Side-chain edits in a nanobody directed at a STAS/SEC14 domain protein

The target was a STAS/SEC14 domain-containing protein from Hoeflea.

Target sequence: MITVLEGYPDDVLAVSFTGTVTANDYETVLVPETSRRVDQHGSIRLLCQMGPEFEAMAPGAMWSDTKLGLSRWSDFERLAFVSDVVWLRDAIMIFAPVLHYPVRTFANAELAQARAWVLEGK

Starting nanobody, numbered sequentially along the chain: QVQLQESGGGLVQAGGSLRLSCAASGNISGIFAMGWYRQAPGKEREFVAGILGGLTVYADSVKGRFTISRDNAKNTVYLQMNSLKPEDTAVYYCAAHDLEYLKEYWGQGTQVTVSS

Predicted structure:
């Protein structure tokens, strides 16, 4: 499941991944919410939380080269990634240089710091 | 639940080329990223190249010489290594990152030796 978190400005998309996250969740929540906000504001910031309630990504979606791939990541001004999975944070930082905008990772206990950082200057 | 099998290593003269392959099998549906790391004797394992969807990234030391690619039909990732240098001598490891089981998988490694 992908849930949009409340308490953020409209040009900041904050989402929480919980339970099993599917390709349908990506297509029906993340893509529309991103597209609407980018259309309205030009560029947006993203906070993505894979917290304690996150269990899995659904099979198949991430291995295939789909139209919903990483091309959407160019639409962001800033990315905060929140997870306790150390190798996952490390992998995000390995790919961060190709994204052309600031990327930071945070532990789950640092969600408040991630919120503060993604809201910086707003 | 994921097995990675590397191949293509060997001995080559400086300036030569090698192509490494990493075939993934088992429950691969959760793999979101794959990549290559290397470890020279007495050194820490270092990142070489990675692929996530259509996105590729390279360590500075191999940019312009190495190319990572993916064949989705074969579930295989390749590392084309051109203009090889003695400094590229290492054991090369394939890694896969799985979000279904929140795990990192490693191959057993393949030796690449570049003679001067």
């Amino acid at each position: 499941m992908i849930t949009v978190l409340e308490g953020y400005p409209d040009d900041v998309l904050a989402v929480s991944f919980t339970g099993t996250v599917t390709a349908n969740d990506y297509e029906t929540v993340l893509v529309p919410e991103t597209s609407r906000r980018v259309d309205q504001h030009g560029s947006i910031r993203l906070l993505c939380q894979m917290g304690p309630e996150f269990e899995a990504m659904a099979p198949g979606a991430m291995w295939s080269d789909t139209k919903l791939g990483l091309s959407r990541w160019s639409d962001f001004e800033r990315l905060a990634f929140v997870s306790d999975v150390v190798w996952l944070r490390d992998a995000i930082m390995i790919f961060a240089p190709v994204l052309h905008y600031p990327v930071r990772t945070f532990a789950n206990a640092e969600l408040a710091q991630a919120r503060a950082w993604v809201l910086e200057g707003k | 639940q994921v097995q990675l099998q590397e191949s293509g290593g060997g001995l080559v003269q400086a300036g030569g080329s090698l192509r490494l392959s990493c075939a993934a099998s088992g429950n691969i549906s959760g793999i979101f990223a794959m990549g290559w790391y290397r470890q020279a004797p007495g050194k820490e394992r270092e990142f070489v190249a990675g692929i996530l969807g259509g996105l590729t990234v390279y360590a500075d030391s191999v940019k312009g010489r190495f190319t990572i690619s993916r064949d989705n039909a074969k579930n295989t990732v390749y590392l084309q290594m051109n203009s090889l240098k003695p400094e590229d001598t290492a054991v090369y490891y394939c890694a896969a990152h799985d979000l279904e089981y929140l795990k990192e998988y490693w191959g057993q490694g393949t030796q690449v030796t570049v003679s001067s």

All structures and binding outcomes here are computed predictions, and none comes from an assay.

The first step changed binder Leu55 to Ile in CDR2, where the leucine rested against target Leu70 and Val98. Computed binding stayed about level, and the starting sequence remained the working design. Isoleucine reached the same target residues, although binder Ile31 lost touch with target Trp63. The position apparently cared little where the chain branched.

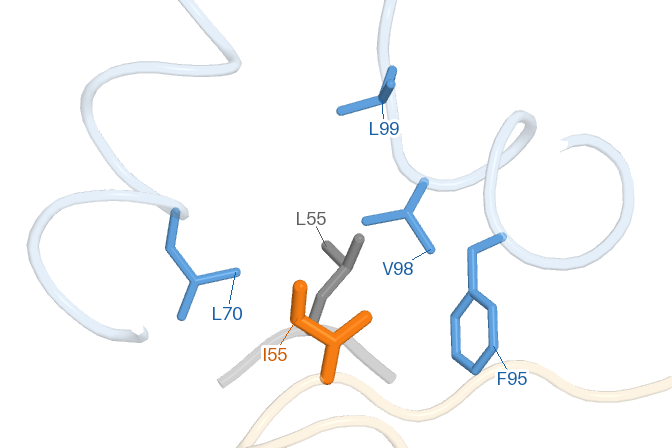
Binder Leu55 to Ile beside target Leu70, Phe95 and Val98, with the old side chain gray, the new one orange and target residues blue. Only one of the repeated predictions is pictured each time, with dashes for its possible hydrogen bonds; a bond that most other predictions lack is treated as absent in the text.

Step 2 combined two CDR2 edits, Gly50 to Ile and Gly53 to Ser. These binder glycines lay at the fringe of target Phe95 and Leu70, respectively. The variant underperformed badly in silico and was dropped. The model could not place it reliably on the target. Glycine fits tight spaces and unusual backbone angles, so crowding or strain was plausible, but either edit could have been responsible.

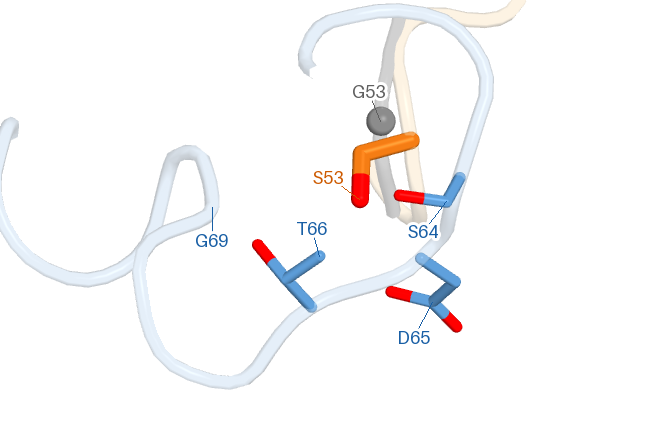
Binder Gly53 to Ser, laid onto the earlier design's pose, near target Ser64, Asp65, Thr66 and Gly69.

In step 3, binder Leu99 to Gln altered a CDR3 residue that lay against target Met57 and Leu88 and formed a backbone-to-backbone hydrogen bond with Met57. The edit was predicted to be very harmful, and leucine stayed. No dependable pose emerged. An amide among nonpolar side chains would probably give up its hydrogen bonds to water without finding replacements.

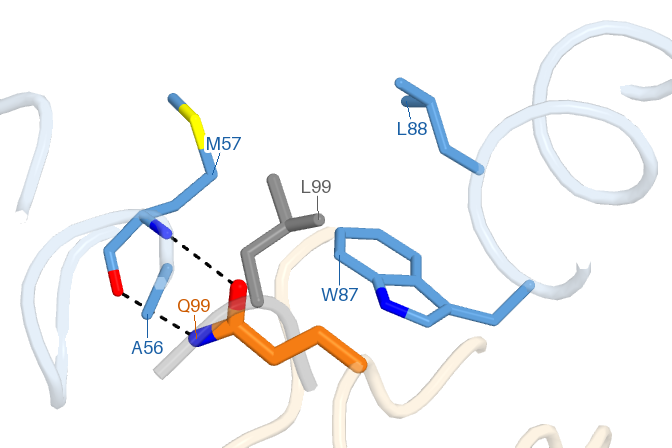
Binder Leu99 to Gln with target Ala56, Met57, Trp87 and Leu88.

Step 4 changed binder Leu55 to Asn, at the CDR2 contact with target Leu70 and Val98. This variant outperformed the starting sequence in silico and became the working design. Asparagine kept those contacts, and binder framework residue Tyr37 came to rest against target Ile94. The position may have been exposed enough for an amide to stay hydrated, though no new hydrogen bond appeared to explain the gain.

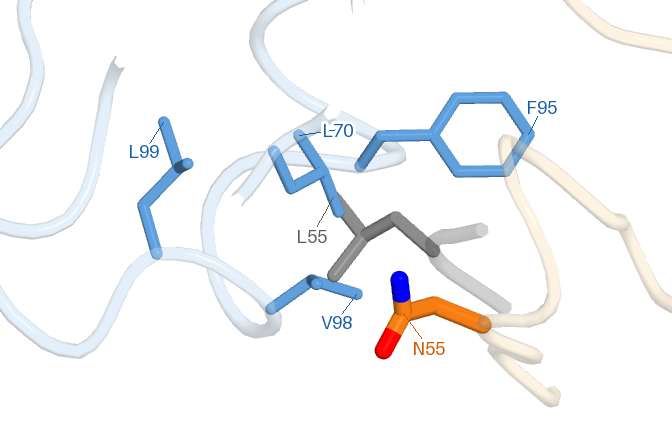
Binder Leu55 to Asn with target Leu70, Phe95 and Val98.

Step 5 paired Phe32 to Gly in CDR1 with Leu99 to Phe in CDR3. Binder Phe32 had leaned on target Trp87 and Leu88, while Leu99 held its contacts with Met57 and Leu88. Computed binding went down, and neither edit was kept. The pose shifted, leaving Gly32 just brushing target Trp63 and Phe99 against target Trp63, Trp87 and Leu88. Binder Glu100 now lay against target Met57, took over the backbone bond to it, and hydrogen-bonded to the backbone of target Gly60. The new ring seemed to make up only partly for the one removed.

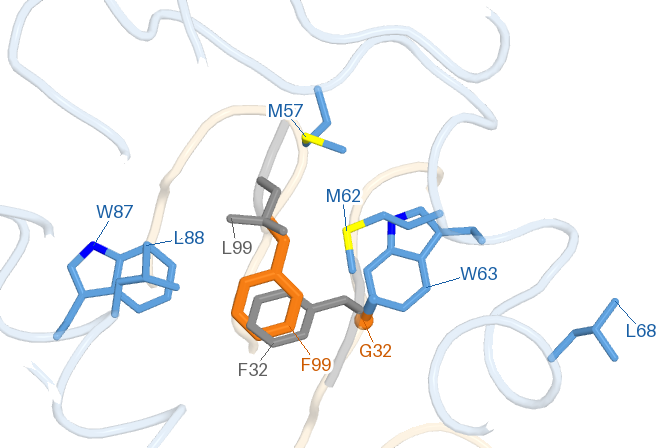
Binder Leu99 to Phe and Phe32 to Gly with target Met57, Met62, Trp63, Trp87 and Leu88.

Binder Glu104 to Thr, in step 6, shortened a CDR3 side chain that lay along target Trp87. The edit was predicted to be harmless but brought no gain, so the working design stood. Threonine only grazed the tryptophan, suggesting that neither the glutamate's reach nor its charge was essential.

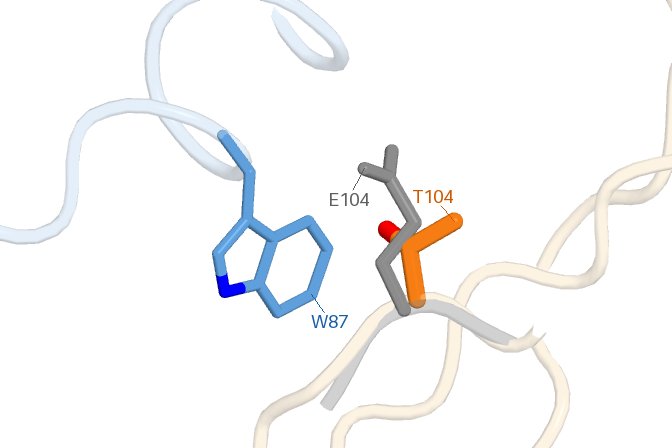
Binder Glu104 to Thr beside target Trp87.

Step 7 changed binder Leu52 to Ile in CDR2, where the leucine touched target Leu70 and Phe95. By the model, the variant was more likely to bind, and Ile52 joined Asn55 in the working design. Isoleucine kept Phe95 and exchanged Leu70 for Val98. Since the two residues are isomers, the likely cause was shape, with the earlier branch fitting the target helix better or steadying the binder backbone.

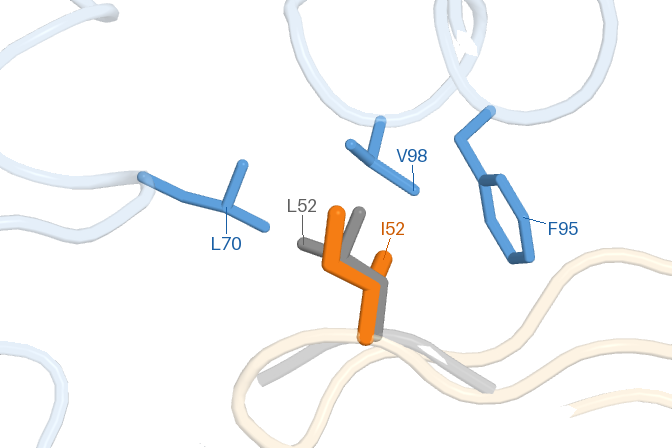
Binder Leu52 to Ile with target Leu70, Phe95 and Val98.

In step 8, binder Asp98 to Pro replaced a CDR3 residue that had only glancing contact with target Trp87. The edit was expected to hurt severely and was discarded. The model found no trustworthy arrangement of the two proteins. Proline restricts the backbone and removes its amide hydrogen, which may have distorted the loop right beside binder Leu99.

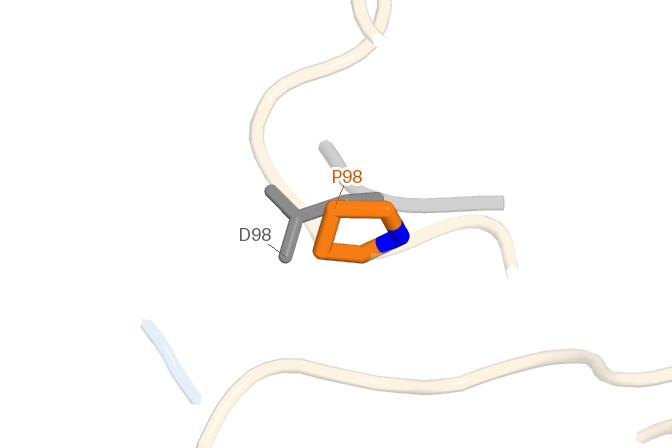
Binder Asp98 to Pro, laid onto the earlier design's pose, with no target residue near enough to draw.

Step 9 made the binder edits Phe32 to Ile and Leu99 to Ile. Phe32 had been touching target Met62, Trp87 and Leu88, and Leu99 target Met57 and Leu88. The pair underperformed the working design in silico and was set aside. Ile32 merely skimmed target Trp63, and Ile99 met Met57 and Met62 without the backbone bond. Binder Leu102 gained a backbone hydrogen bond to target Trp87, but binder Met34 and Arg70 left target Trp63, and Ile52 left Val98. Neither isoleucine reached target Leu88, hinting that hydrophobicity without the matching shape was insufficient.

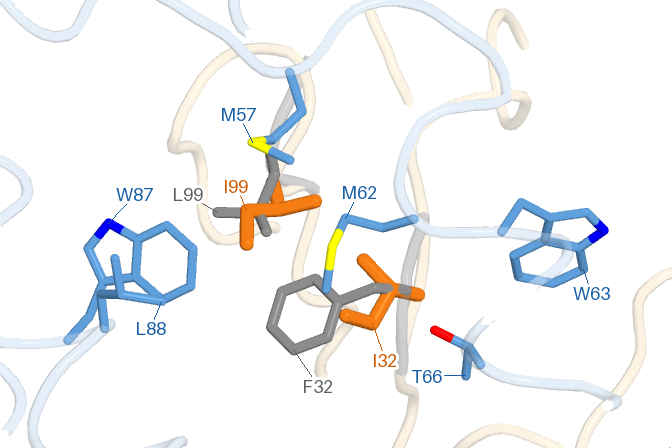
Binder Leu99 to Ile and Phe32 to Ile with target Met57, Met62, Trp63, Trp87 and Leu88.

Step 10 changed binder Leu99 to Lys, at the contact with target Met57 and Leu88. Computed binding fell steeply, and the edit was not adopted. The pose became uncertain. Lysine has a hydrocarbon stem, but its charged tip would probably be costly to bury in this nonpolar site.

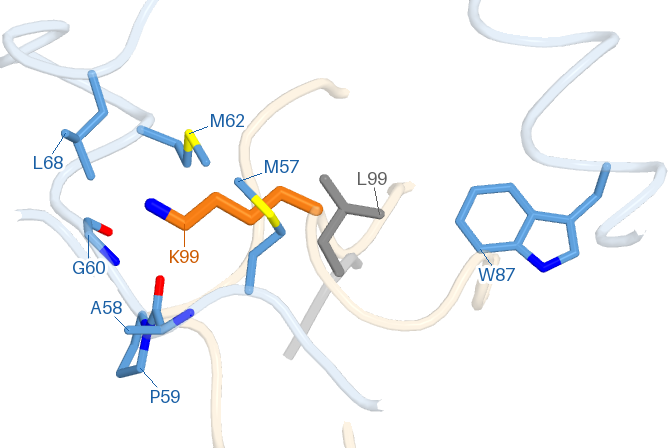
Binder Leu99 to Lys, laid onto the earlier design's pose, with target Met57, Pro59, Met62 and Trp87.

Binder Phe32 to Asp, in step 11, replaced the CDR1 ring that sat against target Met62, Trp87 and Leu88. The model rated this variant far less likely to bind, so phenylalanine was retained. No credible complex was predicted. The edit presumably both removed a broad nonpolar surface and put a strongly hydrated carboxylate against hydrophobic residues.

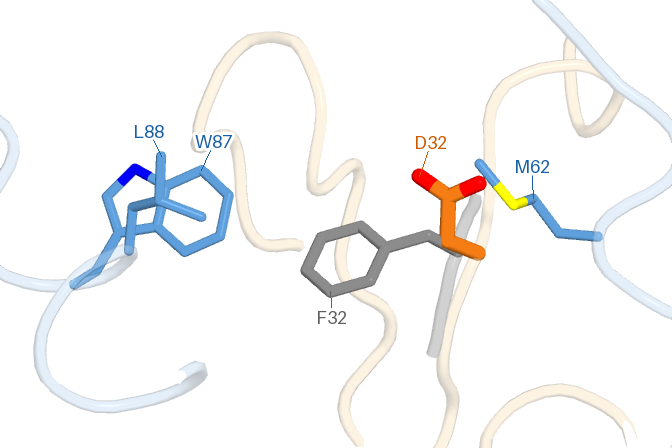
Binder Phe32 to Asp, laid onto the earlier design's pose, with target Met62, Trp87 and Leu88.

Step 12 joined Gly30 to His in CDR1 with Gly50 to Arg in CDR2. Binder Gly30 had no lasting contact with the target, and Gly50 only just reached target Phe95. Together the edits were predicted to be highly harmful, and both were dropped. The model settled on no reliable pose. A long, charged arginine may have had no room against the hydrophobic helix around Phe95, although the histidine could also have contributed.

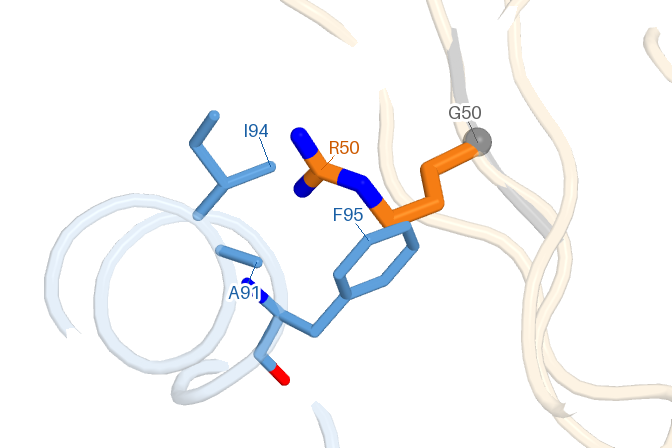
Binder Gly50 to Arg, laid onto the earlier design's pose, with target Ala91, Ile94 and Phe95.

In step 13, binder Asn55 to Asp put a charge on the residue adjoining target Leu70 and Val98. Computed binding was essentially unchanged, and asparagine stayed. Aspartate kept Val98 but not Leu70, and binder Phe32 lost its contact with target Met62. Tolerance of a carboxylate, in contrast to position 32, suggested that position 55 lay at the solvent-exposed rim.

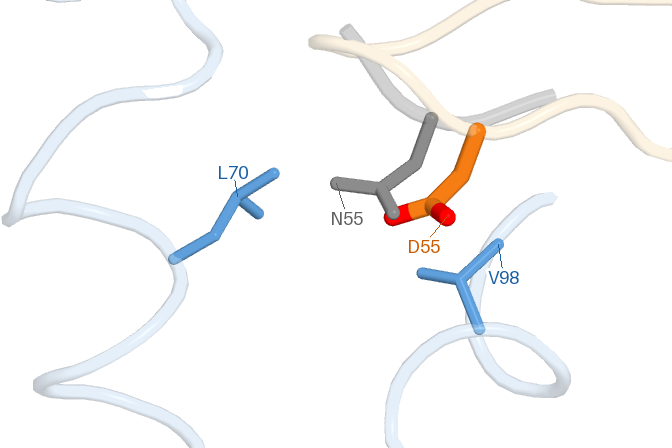
Binder Asn55 to Asp with target Leu70 and Val98.

Step 14 combined the binder edits Gly30 to Asn and Ile52 to Ser. The glycine had no regular partner on the target, while the isoleucine lay against target Phe95 and Val98. The variant fell far short of the working design in silico and was abandoned. Its placement on the target was unreliable. Small, polar serine would have left much of that hydrophobic patch uncovered, but an effect of losing Gly30 could not be excluded.

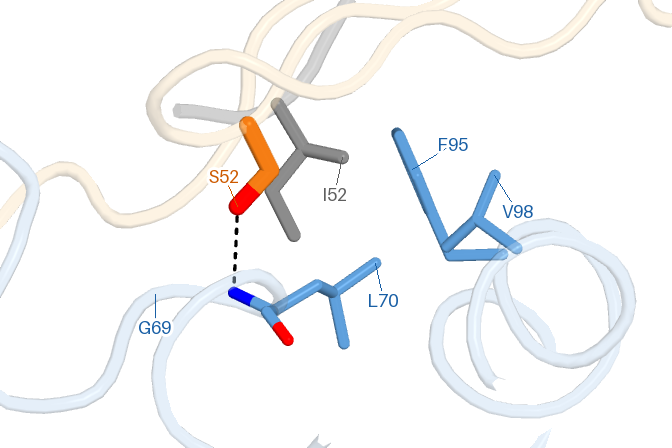
Binder Ile52 to Ser with target Gly69, Leu70, Phe95 and Val98.

Step 15 changed binder Ile52 to Arg, at the same contact with target Phe95 and Val98. This edit was expected to hurt greatly, and Ile52 remained. The model offered no convincing pose. Because the edit stood alone, it tied a loss directly to position 52, where a long, charged side chain probably could not replace a compact nonpolar one.

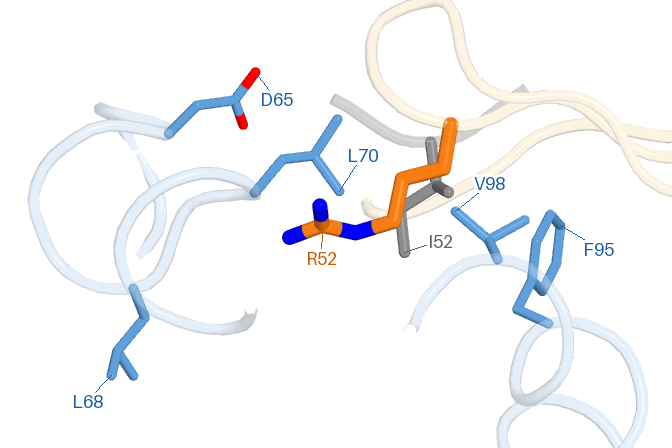
Binder Ile52 to Arg with target Asp65, Leu70, Phe95 and Val98.

In step 16, binder Leu99 to Phe was made by itself, replacing the leucine that touched target Met57 and Leu88 and bonded to the Met57 backbone. The variant was less likely to bind, by the model, and was not carried forward. Phenylalanine still met both residues, but the backbone hydrogen bond was gone, and binder Met34 parted from target Trp63. The ring seemed chemically suitable yet too bulky to let the backbones pair.

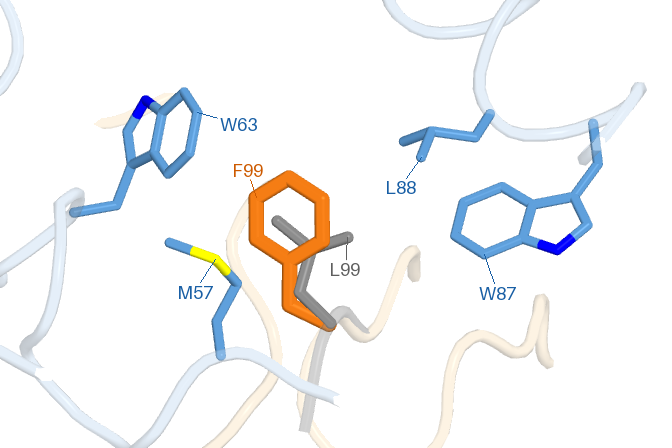
Binder Leu99 to Phe with target Met57, Trp63, Trp87 and Leu88.

Step 17 changed binder Leu99 to Thr, placing a shorter side chain opposite target Met57 and Leu88. Computed binding dropped sharply, so the working design was unaltered. No pose could be assigned with confidence. Threonine was probably too short to fill the site and brought a hydroxyl into nonpolar surroundings.

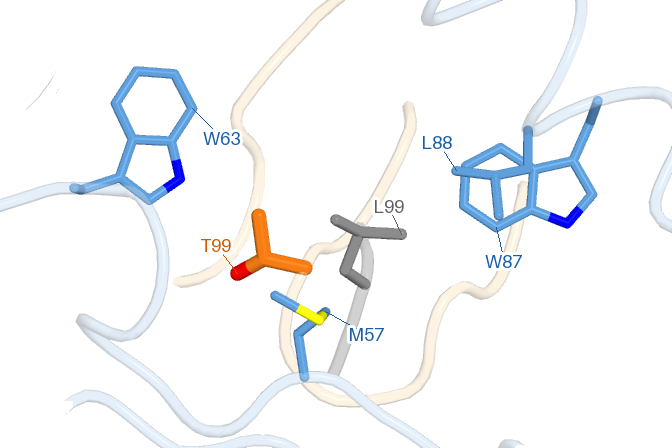
Binder Leu99 to Thr with target Met57, Trp63, Trp87 and Leu88.

Step 18 made two CDR3 edits, Leu99 to Ser and Leu102 to Ile. Binder Leu99 had its usual contacts with target Met57 and Leu88, and Leu102 rested on target Val85. The combination was predicted to be severely harmful and was rejected. The binding geometry was left unresolved. Serine was the likelier cause, given the other polar residues tried at position 99, but Ile102 was never tested alone.

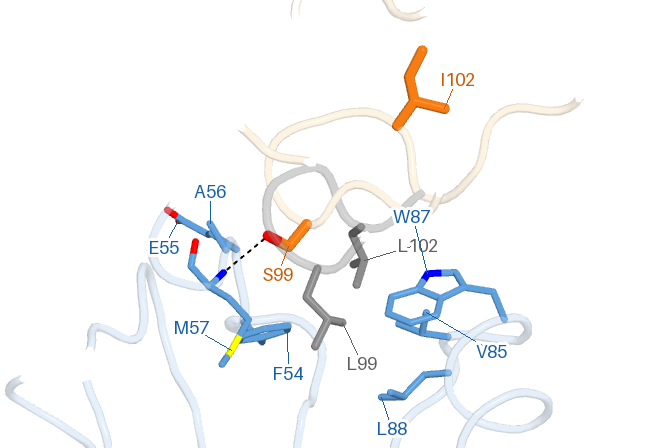
Binder Leu99 to Ser and Leu102 to Ile with target Phe54, Met57, Val85, Trp87 and Leu88.

Step 19 paired His97 to Asp with Glu104 to Lys, both in CDR3. Binder His97 had touched target Trp87 and Ala91, and Glu104 had touched Trp87. The edits were predicted to be helpful and entered the working design. Both new residues lay against Trp87, while the Ala91 contact disappeared, as did those of binder Met34 with target Trp63 and binder Ile52 with target Val98. Lysine can interact favorably with an indole ring, and the opposite charges might have steadied the loop. The contacts themselves did not explain the gain, and neither edit could be credited separately.

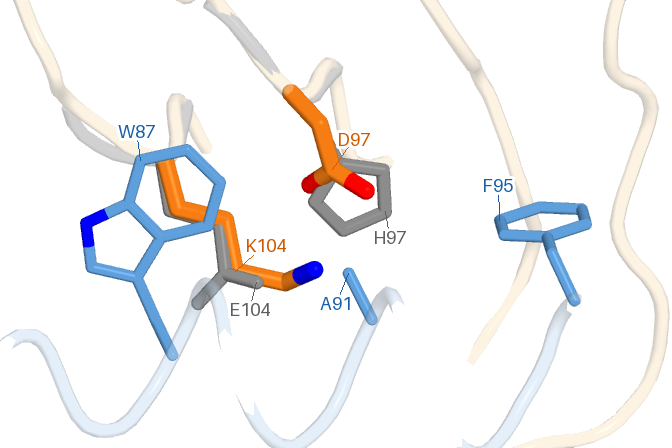
Binder His97 to Asp and Glu104 to Lys with target Trp87, Ala91 and Phe95.

The best design overall carried Leu52 to Ile, Leu55 to Asn, His97 to Asp and Glu104 to Lys. It far outperformed the starting nanobody in silico, and its interface was predicted with confidence.

Final sequence: QVQLQESGGGLVQAGGSLRLSCAASGNISGIFAMGWYRQAPGKEREFVAGIIGGNTVYADSVKGRFTISRDNAKNTVYLQMNSLKPEDTAVYYCAADDLEYLKKYWGQGTQVTVSS

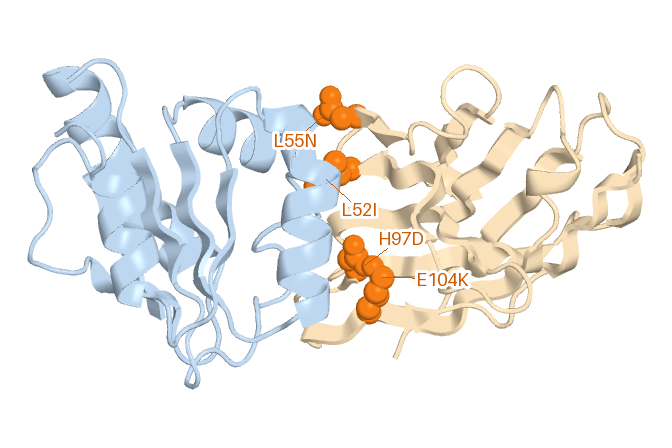
The whole final complex, with the target pale blue, the binder pale orange and side chains that differ from the start as orange spheres.

For this target, the predictions favored closely fitted hydrophobic side chains at three binder positions. Leu99 lay against target Met57, Met62 and Leu88 and paired its backbone with Met57, and no replacement tried matched it. Phe32 covered target Trp87 and Leu88, and every variant lacking that ring was predicted to bind less well. Ile52 met target Phe95, where it was preferred to leucine and strongly preferred to arginine.

Around them, binder Ala33 and Val57 also touched target Phe95, while binder Ile31 met target Trp63, Phe47 met Ile94, Glu100 met Pro59, and Leu102 met Phe54 and Val85. These positions were not tested individually. The predictions allowed polar residues at the apparent rim, favoring asparagine or aspartate at binder position 55 beside target Val98, and Asp97 together with Lys104 beside target Trp87.

The predictions argued against polar or charged side chains at binder positions 32, 52 and 99, an aromatic ring at 99, and proline at 98. With less certainty, because those edits came only in pairs, they also favored keeping the binder's glycines at 30, 50 and 53.